Interviewer: A tryptophan sits in a loop at this site on ribosome-recycling factor from Bdellovibrionales, and a 68-residue minibinder is modelled against it.

The target sequence is: MTKEILDTTKNNMNKSIEALKHDLQKIRTGRTNVSMLDGIMVNYYGQSTALSQVATLACPDAKSFTITPWETTVLKDIEAAILNSSIGMAPLNDGKMIRIKVPELTEERRKDLVKQMKNTLEQVKVSVRNTRRDANEQFKKLQTSKTITEDERKQSEEEVQKFTNDYIDQISQLGEAKTKELMTV

The starting binder is: SRPLTPAEQRLYDRSRPKFELFEEAYRRGDEAGVERAQALFERLKETLSPEEVRLFHRFMPEFMRDLQ

Computed backbone of the complex, before any changes:
């Protein structure tokens, strides 16, 4: 009973930190990486198809992407997919390829992103602490029903507190790393 | 990758030289060469029956993934 609650608690805390990692990866740093185009799906003759399966993707410099399709007939579909995506960057279609210029981040914008990121970190820490609270409530119910002893409840709560401390530290470390990345040109 | 059907194999054999031309031109920065390879794909599709065109569209993304 307590082992099952502990395993679920750790799994939920893992899900919270993985969601945070995903959210942090979405925060643009002003440097190009073809992985920023991951998740863009193109309508390829009625099939939802990954952008990389219909075109060669490259970063010819730190501030731009090029997208060179094998078939120029899909350029308009690629352009539409980029415009409909959440990347927020305008494609330039010259009839042969698509270019995307990544906007430079101003110092003011970098500071805003750090502030936004720190707010997200705090929200995830609250989620981790809520997961701890829910686990402790379950342990208390087991003690009240005499399924576990008071000593077993206390041991389980101590173990969840150890999980909580470890995940809070990991969240803080991820935030420090992302802050350095955002404040570096 | 999976085994190719005979129809897929024929399309693969006709398509592969054009992809190789595309890749070589792309690596060299040869824009005219890339355009020629793209035109060769268009001409290939013009020689296909409607059934073969449908097969080409289903086959091409999988083929391109395997070449990368």
């Amino acid at each position: 009973m307590t082992k099952e609650i502990l395993d679920t608690t750790k799994n939920n805390m893992n899900k919270s930190i993985e969601a945070l990692k995903h959210d942090l990866q979405k925060i643009r740093t002003g440097r190009t990486n073809v992985s920023m185009l991951d998740g863009i799906m193109v309508n390829y003759y009625g099939q939802s198809t990954a952008l990389s399966q219909v075109a060669t993707l490259a970063c010819p410099d730190a501030k731009s992407f090029t997208i060179t399709p094998w078939e120029t007939t899909v350029l308009k579909d690629i352009e539409a997919a980029i415009l409909n995506s959440s990347i927020g960057m305008a494609p330039l279609n010259d009839g042969k390829m698509i270019r995307i210029k990544v906007p430079e981040l101003t110092e003011e914008r970098r500071k805003d992103l750090v502030k936004q990121m720190k707010n997200t970190l705090e929200q995830v820490k609250v989620s981790v602490r809520n997961t701890r609270r829910d686990a402790n409530e379950q342990f208390k119910k087991l003690q009240t029903s005499k399924t576990i002893t008071e000593d077993e409840r206390k041991q389980s709560e101590e173990e969840v507190q150890k999980f909580t401390n470890d995940y809070i530290d990991q969240i803080s470390q991820l935030g420090e790393a992302k802050t350095k990345e955002l404040m570096t040109v | 990758s999976r085994p190719l059907t005979p129809a897929e194999q024929r399309l693969y054999d006709r398509s592969r030289p054009k992809f190789e031309l595309f890749e070589e031109a792309y690596r060299r920065g040869d824009e005219a060469g890339v355009e020629r390879a793209q035109a060769l794909f268009e001409r290939l599709k013009e020689t296909l029956s409607p059934e073969e065109v449908r097969l080409f569209h289903r086959f091409m993304p999988e083929f391109m993934r395997d070449l990368q």

What surrounds that tryptophan?

Designer: The target's Trp70 is flanked by Thr68, Pro69, Glu71 and Thr72, and the site also takes in Tyr44, Tyr45, Gln53 and Lys96. All three binder helices reach it. However plausible they look, the structures and binding effects here are computed, not measured.

Interviewer: Take H57L. In the binder's third helix, His57 lies against target Tyr44 and Tyr45, and its backbone hydrogen-bonds to Gln47. Is the predicted effect on affinity positive, negative or null?

Designer: Negative, and the design has no reliable placement. Leucine keeps the backbone groups, so the loss probably involves histidine's flat, polar ring.

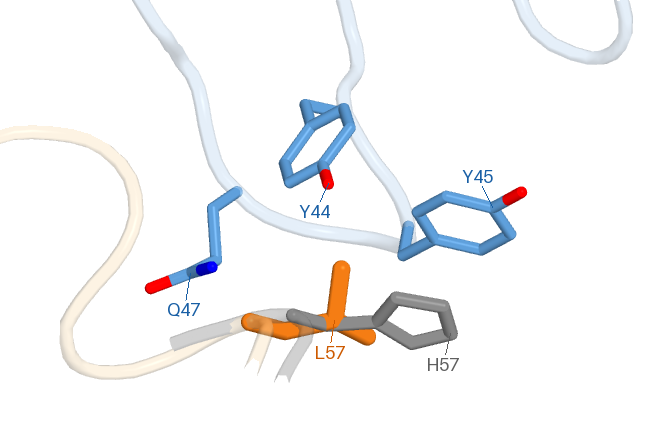
H57L overlaid on the earlier pose, with the old side chain gray, the new one orange, and target Tyr44, Tyr45 and Gln47 blue. Throughout, dashed lines are the polar contacts of just the one model drawn; the text follows the consensus of the predictions, so the two can differ.

Interviewer: M64E replaces a third-helix methionine resting on target Trp70. Would it be expected to bind less well than the starting design?

Designer: Yes, far less well, with no dependable pose. A charged carboxylate is likely a poor cover for the greasy indole ring.

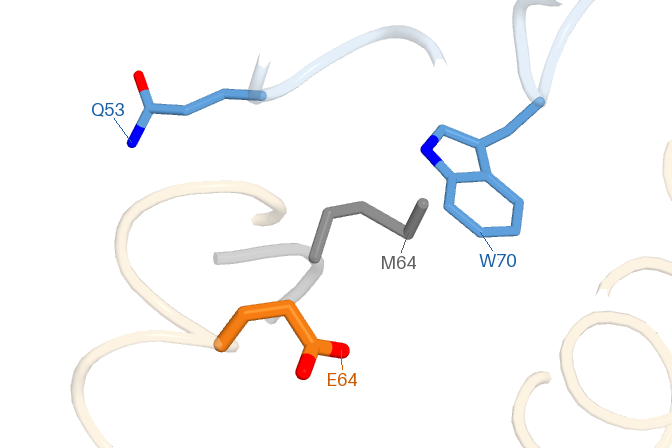
M64E overlaid on the earlier pose, near target Gln53 and Trp70.

Interviewer: In the second helix, Glu35 forms a salt bridge with target Lys96. Does E35R make the modelled binder less effective?

Designer: No, about equally effective. Arginine gives up the salt bridge but still leans on Lys96, so the charge pairing seems dispensable. We keep Glu35.

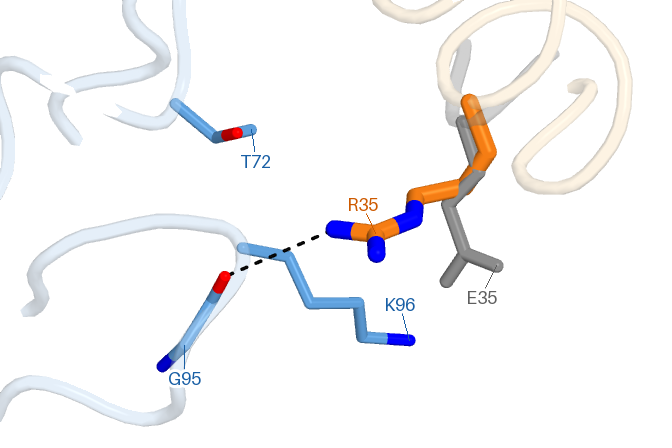
E35R beside target Thr72, Gly95 and Lys96.

Interviewer: L40A+F41M alters the same helix, where Leu40 has no lasting target contact and Phe41 grazes Trp70. Is predicted affinity intact?

Designer: It actually increases, making this the current lead. Ala40 stays off the target, Met41 brushes Glu71, and binder Gln68 loses its hydrogen bond to Ser52. These contacts explain little, and neither mutation can be credited alone.

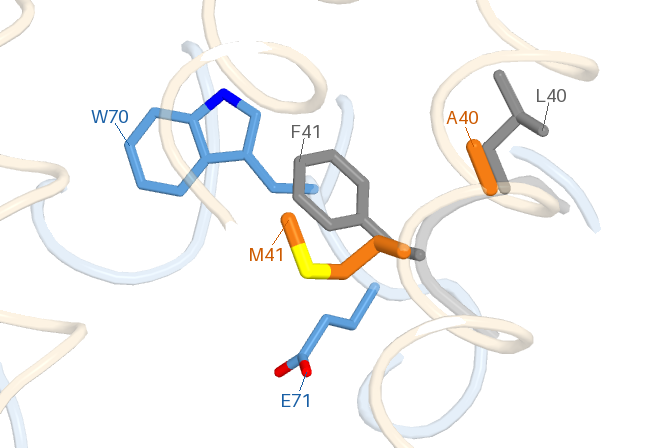
L40A+F41M with target Trp70 and Glu71.

Interviewer: E35G+P61F changes Lys96's partner and a third-helix proline touching target Tyr44, Thr49 and Gln53. Which way does the prediction move?

Designer: Sharply down, with no trustworthy pose. Glycine may loosen its helix, or phenylalanine may crowd the interface; the pair cannot tell us which.

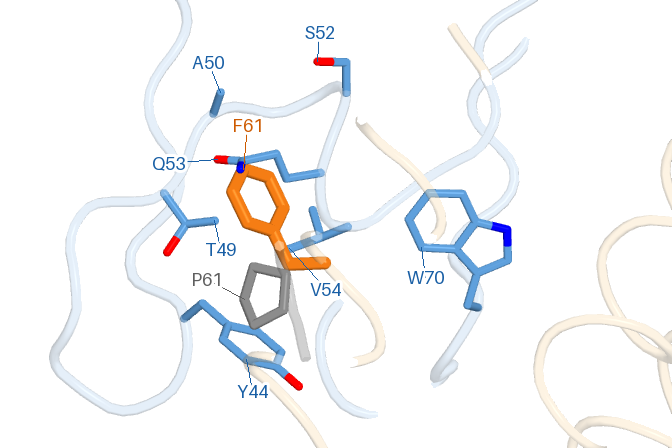
P61F overlaid on the earlier pose, near target Tyr44, Thr49, Gln53 and Trp70.

Interviewer: Lys45, in the second helix, hydrogen-bonds to target Tyr45 and forms a salt bridge with Glu71. Would K45H be expected to bind less well than the current lead?

Designer: Yes, less well. Histidine hydrogen-bonds to Glu71, and binder Met41 settles against that residue too, but the salt bridge and Tyr45 bond disappear. In this setting, the exchange apparently falls short.

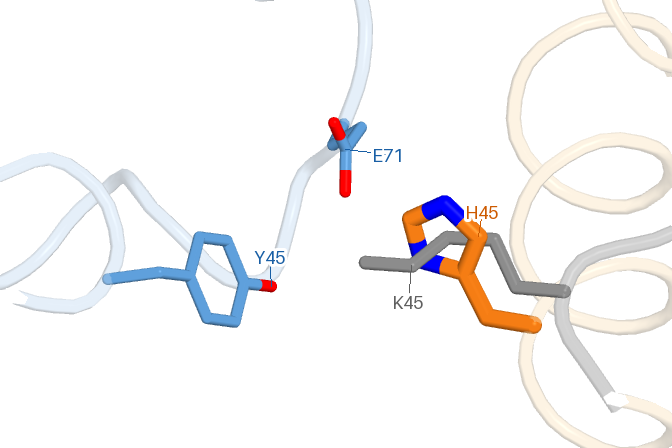
K45H with target Tyr45 and Glu71.

Interviewer: Consider F22Y+M64I. First-helix Phe22 covers target Thr68, Pro69 and Trp70, while Met64 now meets Gln53 and Trp70. Is the binder less effective in the model?

Designer: Much less, and its placement is uncertain. An added hydroxyl or a stiffer, branched side chain could each disturb the fit around Trp70.

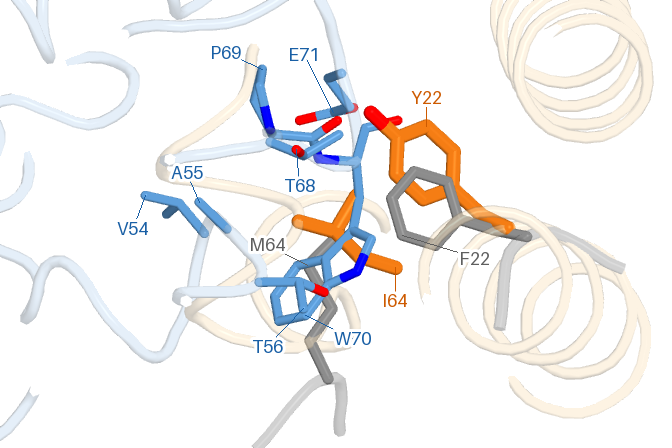
F22Y+M64I overlaid on the earlier pose, near target Thr68, Pro69 and Trp70.

Interviewer: E23D+M64E changes that methionine along with first-helix Glu23, which has no regular target contact. Does computed affinity hold?

Designer: No, it drops steeply, with no convincing pose. M64E did similar damage alone, making it the likelier cause.

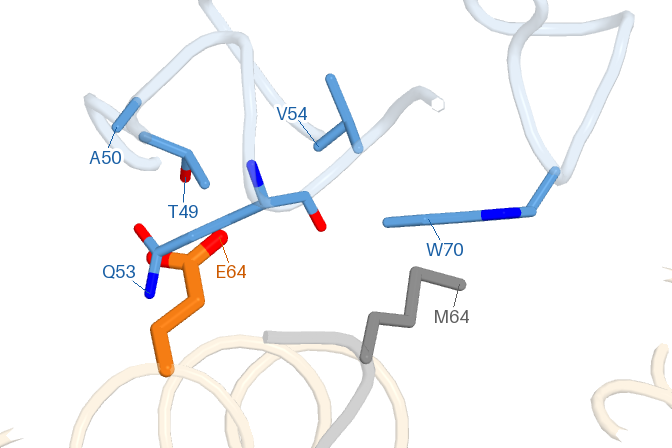
M64E overlaid on the earlier pose, near target Gln53, Val54 and Trp70.

Interviewer: F22V+E35D shortens both the ring beside Trp70 and the acid reaching Lys96. Is the predicted effect positive, negative or null?

Designer: Strongly negative, again without a reliable pose. Valine plausibly leaves a gap over Thr68 and Trp70, though aspartate's shorter reach may contribute.

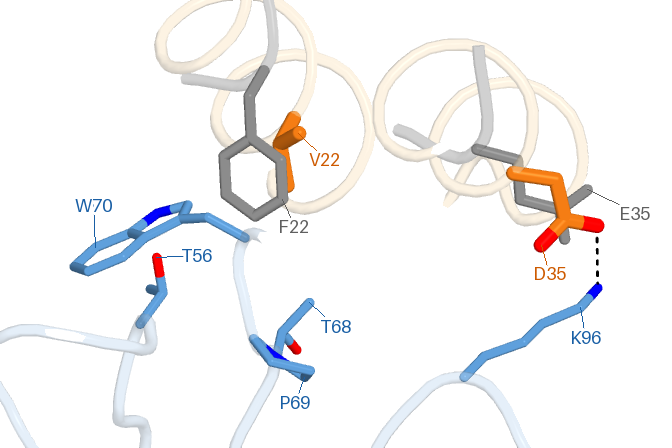
F22V+E35D overlaid on the earlier pose, near target Thr68, Pro69, Trp70 and Lys96.

Interviewer: With E23K+M41I, one residue is off the interface and the other skims target Glu71. Would you expect weaker binding?

Designer: No, it is predicted to bind better and becomes the current lead. Lys23 makes no lasting contact, and Ile41 lightly meets Trp70 and Glu71. Overall charge or local packing might help, but the contacts don't settle it.

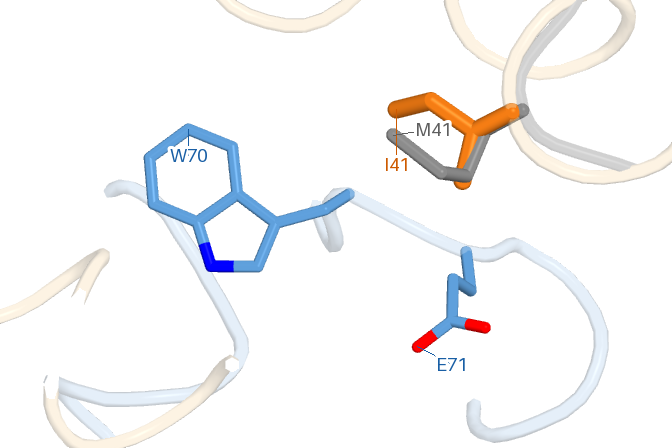
M41I with target Trp70 and Glu71.

Interviewer: I41L+R65Q changes that isoleucine and third-helix Arg65, which rests on target Gln53. Is the modelled binder less effective?

Designer: No, about equally effective, so the current lead stays. Leu41 grazes Trp70 and Gln65 still meets Gln53, suggesting some latitude at both positions.

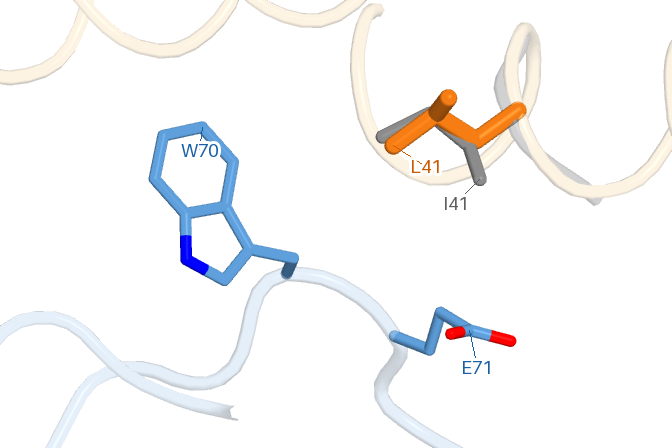
I41L with target Trp70 and Glu71.

Interviewer: P61V replaces the proline against target Tyr44, Thr49 and Gln53. Does it leave predicted affinity intact?

Designer: Affinity rises in the prediction, and this becomes the current lead. Val61 lies against Gln53 and Trp70. Binder Glu42 gains contact with Glu71 and a hydrogen bond to Thr72's backbone, while Lys45 leans on Tyr45. Meanwhile binder Phe19 leaves Trp70, and His57 releases Tyr45 and Gln47. Valine restores the backbone NH that proline lacks and offers a compact hydrophobic group, which may let the interface reseat.

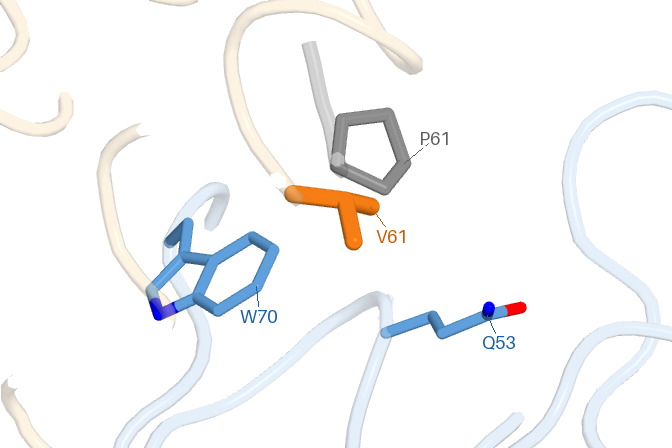
P61V near target Gln53 and Trp70, with the old binder overlaid on the new pose.

Interviewer: Take K45H on this background. Lys45 now hydrogen-bonds to target Tyr44 and Tyr45, lies against Tyr45 and Glu71, and keeps its salt bridge. What is the computed effect?

Designer: Positive, and we carry it forward. His45 nestles against both tyrosines and Glu71, hydrogen-bonding to the latter. Earlier it lacked that aromatic packing, so the intervening mutations, perhaps especially P61V, seem to have positioned the ring more usefully.

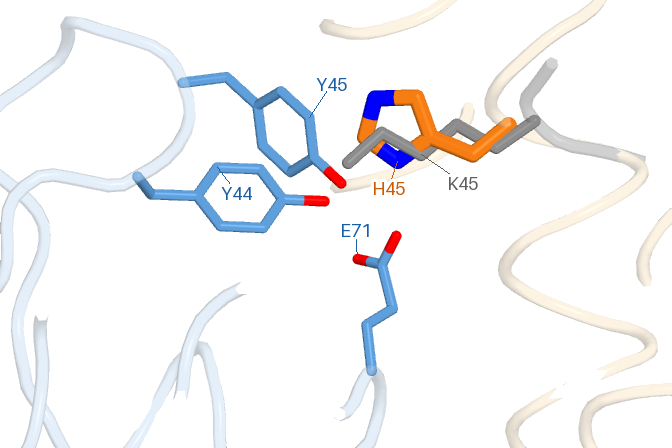
K45H with target Tyr44, Tyr45 and Glu71.

Interviewer: Second-helix Gln38 hydrogen-bonds to the backbone of target Pro69 and touches Thr72. Would Q38M be expected to bind less well?

Designer: Yes, far less well, with no secure pose. Methionine is similar in size but cannot donate that hydrogen bond, probably leaving the backbone carbonyl unsatisfied.

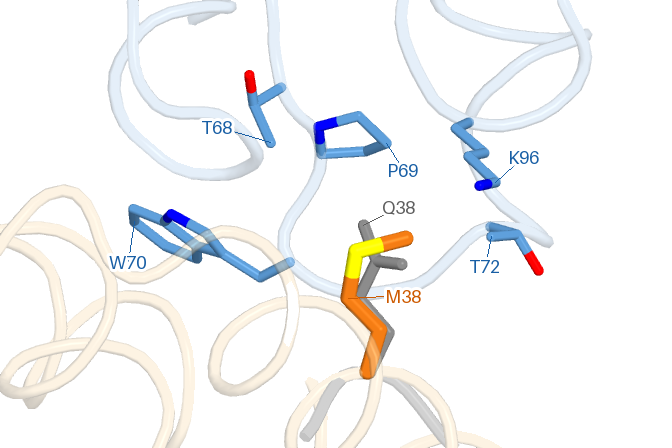
Q38M near target Pro69, Trp70 and Thr72.

Interviewer: F22Y+Q38L changes that glutamine and the phenylalanine now covering target Thr68 and Trp70. Is the modelled binder less effective?

Designer: Much less, with no dependable placement. Leucine also lacks a side-chain donor, which fits the Q38M result, but tyrosine's share is unresolved.

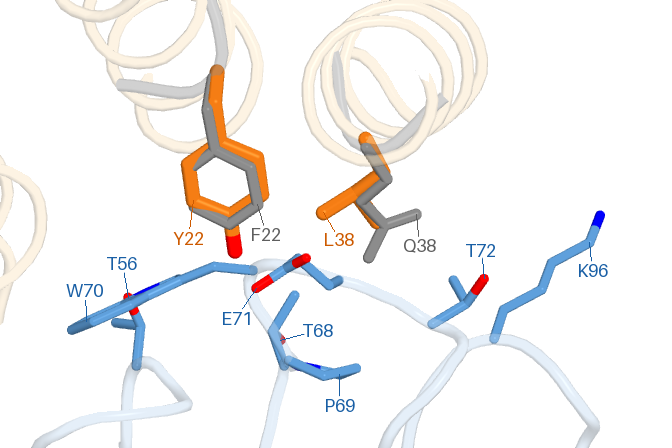
F22Y+Q38L overlaid on the earlier pose, near target Thr68, Pro69, Trp70 and Thr72.

Interviewer: Consider E42Y+H57S. Glu42 touches target Glu71 and Thr73 and hydrogen-bonds to Thr72's side chain and backbone. His57 meets Tyr44 and Gln53, bonding to Gln53's backbone. Does predicted affinity survive?

Designer: No, it drops heavily and the binder docks differently, with Tyr42 against target Met89 and Pro103, and Ser57 just brushing Leu83. Changing both polar anchors likely undermines the original pose.

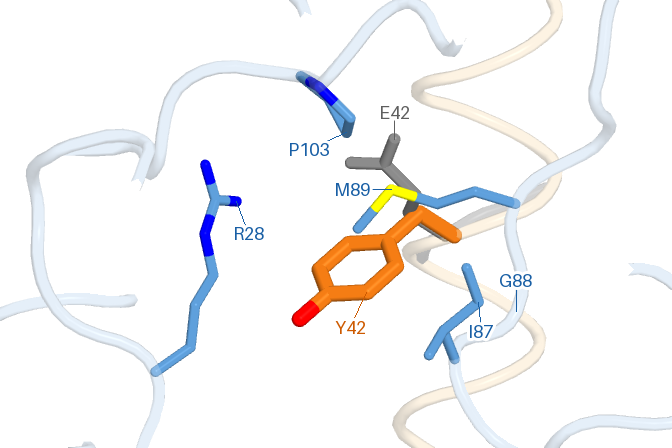
E42Y near target Met89 and Pro103, with the old binder overlaid on the new pose.

Interviewer: Which design is best overall?

Designer: The one carrying E23K+L40A+F41I+P61V+H45's mutation, K45H. It is predicted to bind far better than the start, with a confidently modelled interface.

Its sequence is: SRPLTPAEQRLYDRSRPKFELFKEAYRRGDEAGVERAQAAIERLHETLSPEEVRLFHRFMVEFMRDLQ

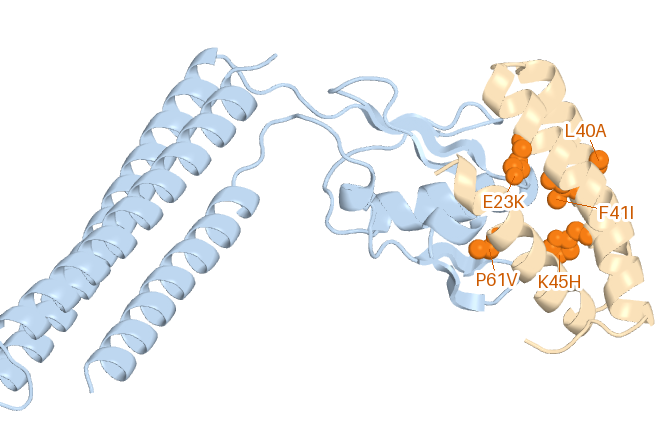
The final complex, with the target pale blue, the binder pale orange, and side chains that differ from the start as orange spheres.

Interviewer: What does this target want from a binder?

Designer: The predictions favor a hydrophobic cover for target Trp70, supplied by binder Phe22, Met60, a compact Val61 and a flexible Met64, with Tyr26 on the neighboring Thr56 and Thr68. Around it they favor polar anchors: Gln38 for Pro69's backbone, Glu42 for Thr72, and His57 beside Tyr44 and Gln53. Histidine suits binder position 45 when its ring can reach the target's tyrosines. Position 41 appears to accept isoleucine or leucine, and the salt bridge from position 35 looks optional.

They argue against an acid at binder position 64 and against replacing Gln38 or His57 with nonpolar side chains. Changing Phe22 or Glu42 also looks risky, although that evidence comes only from paired mutations.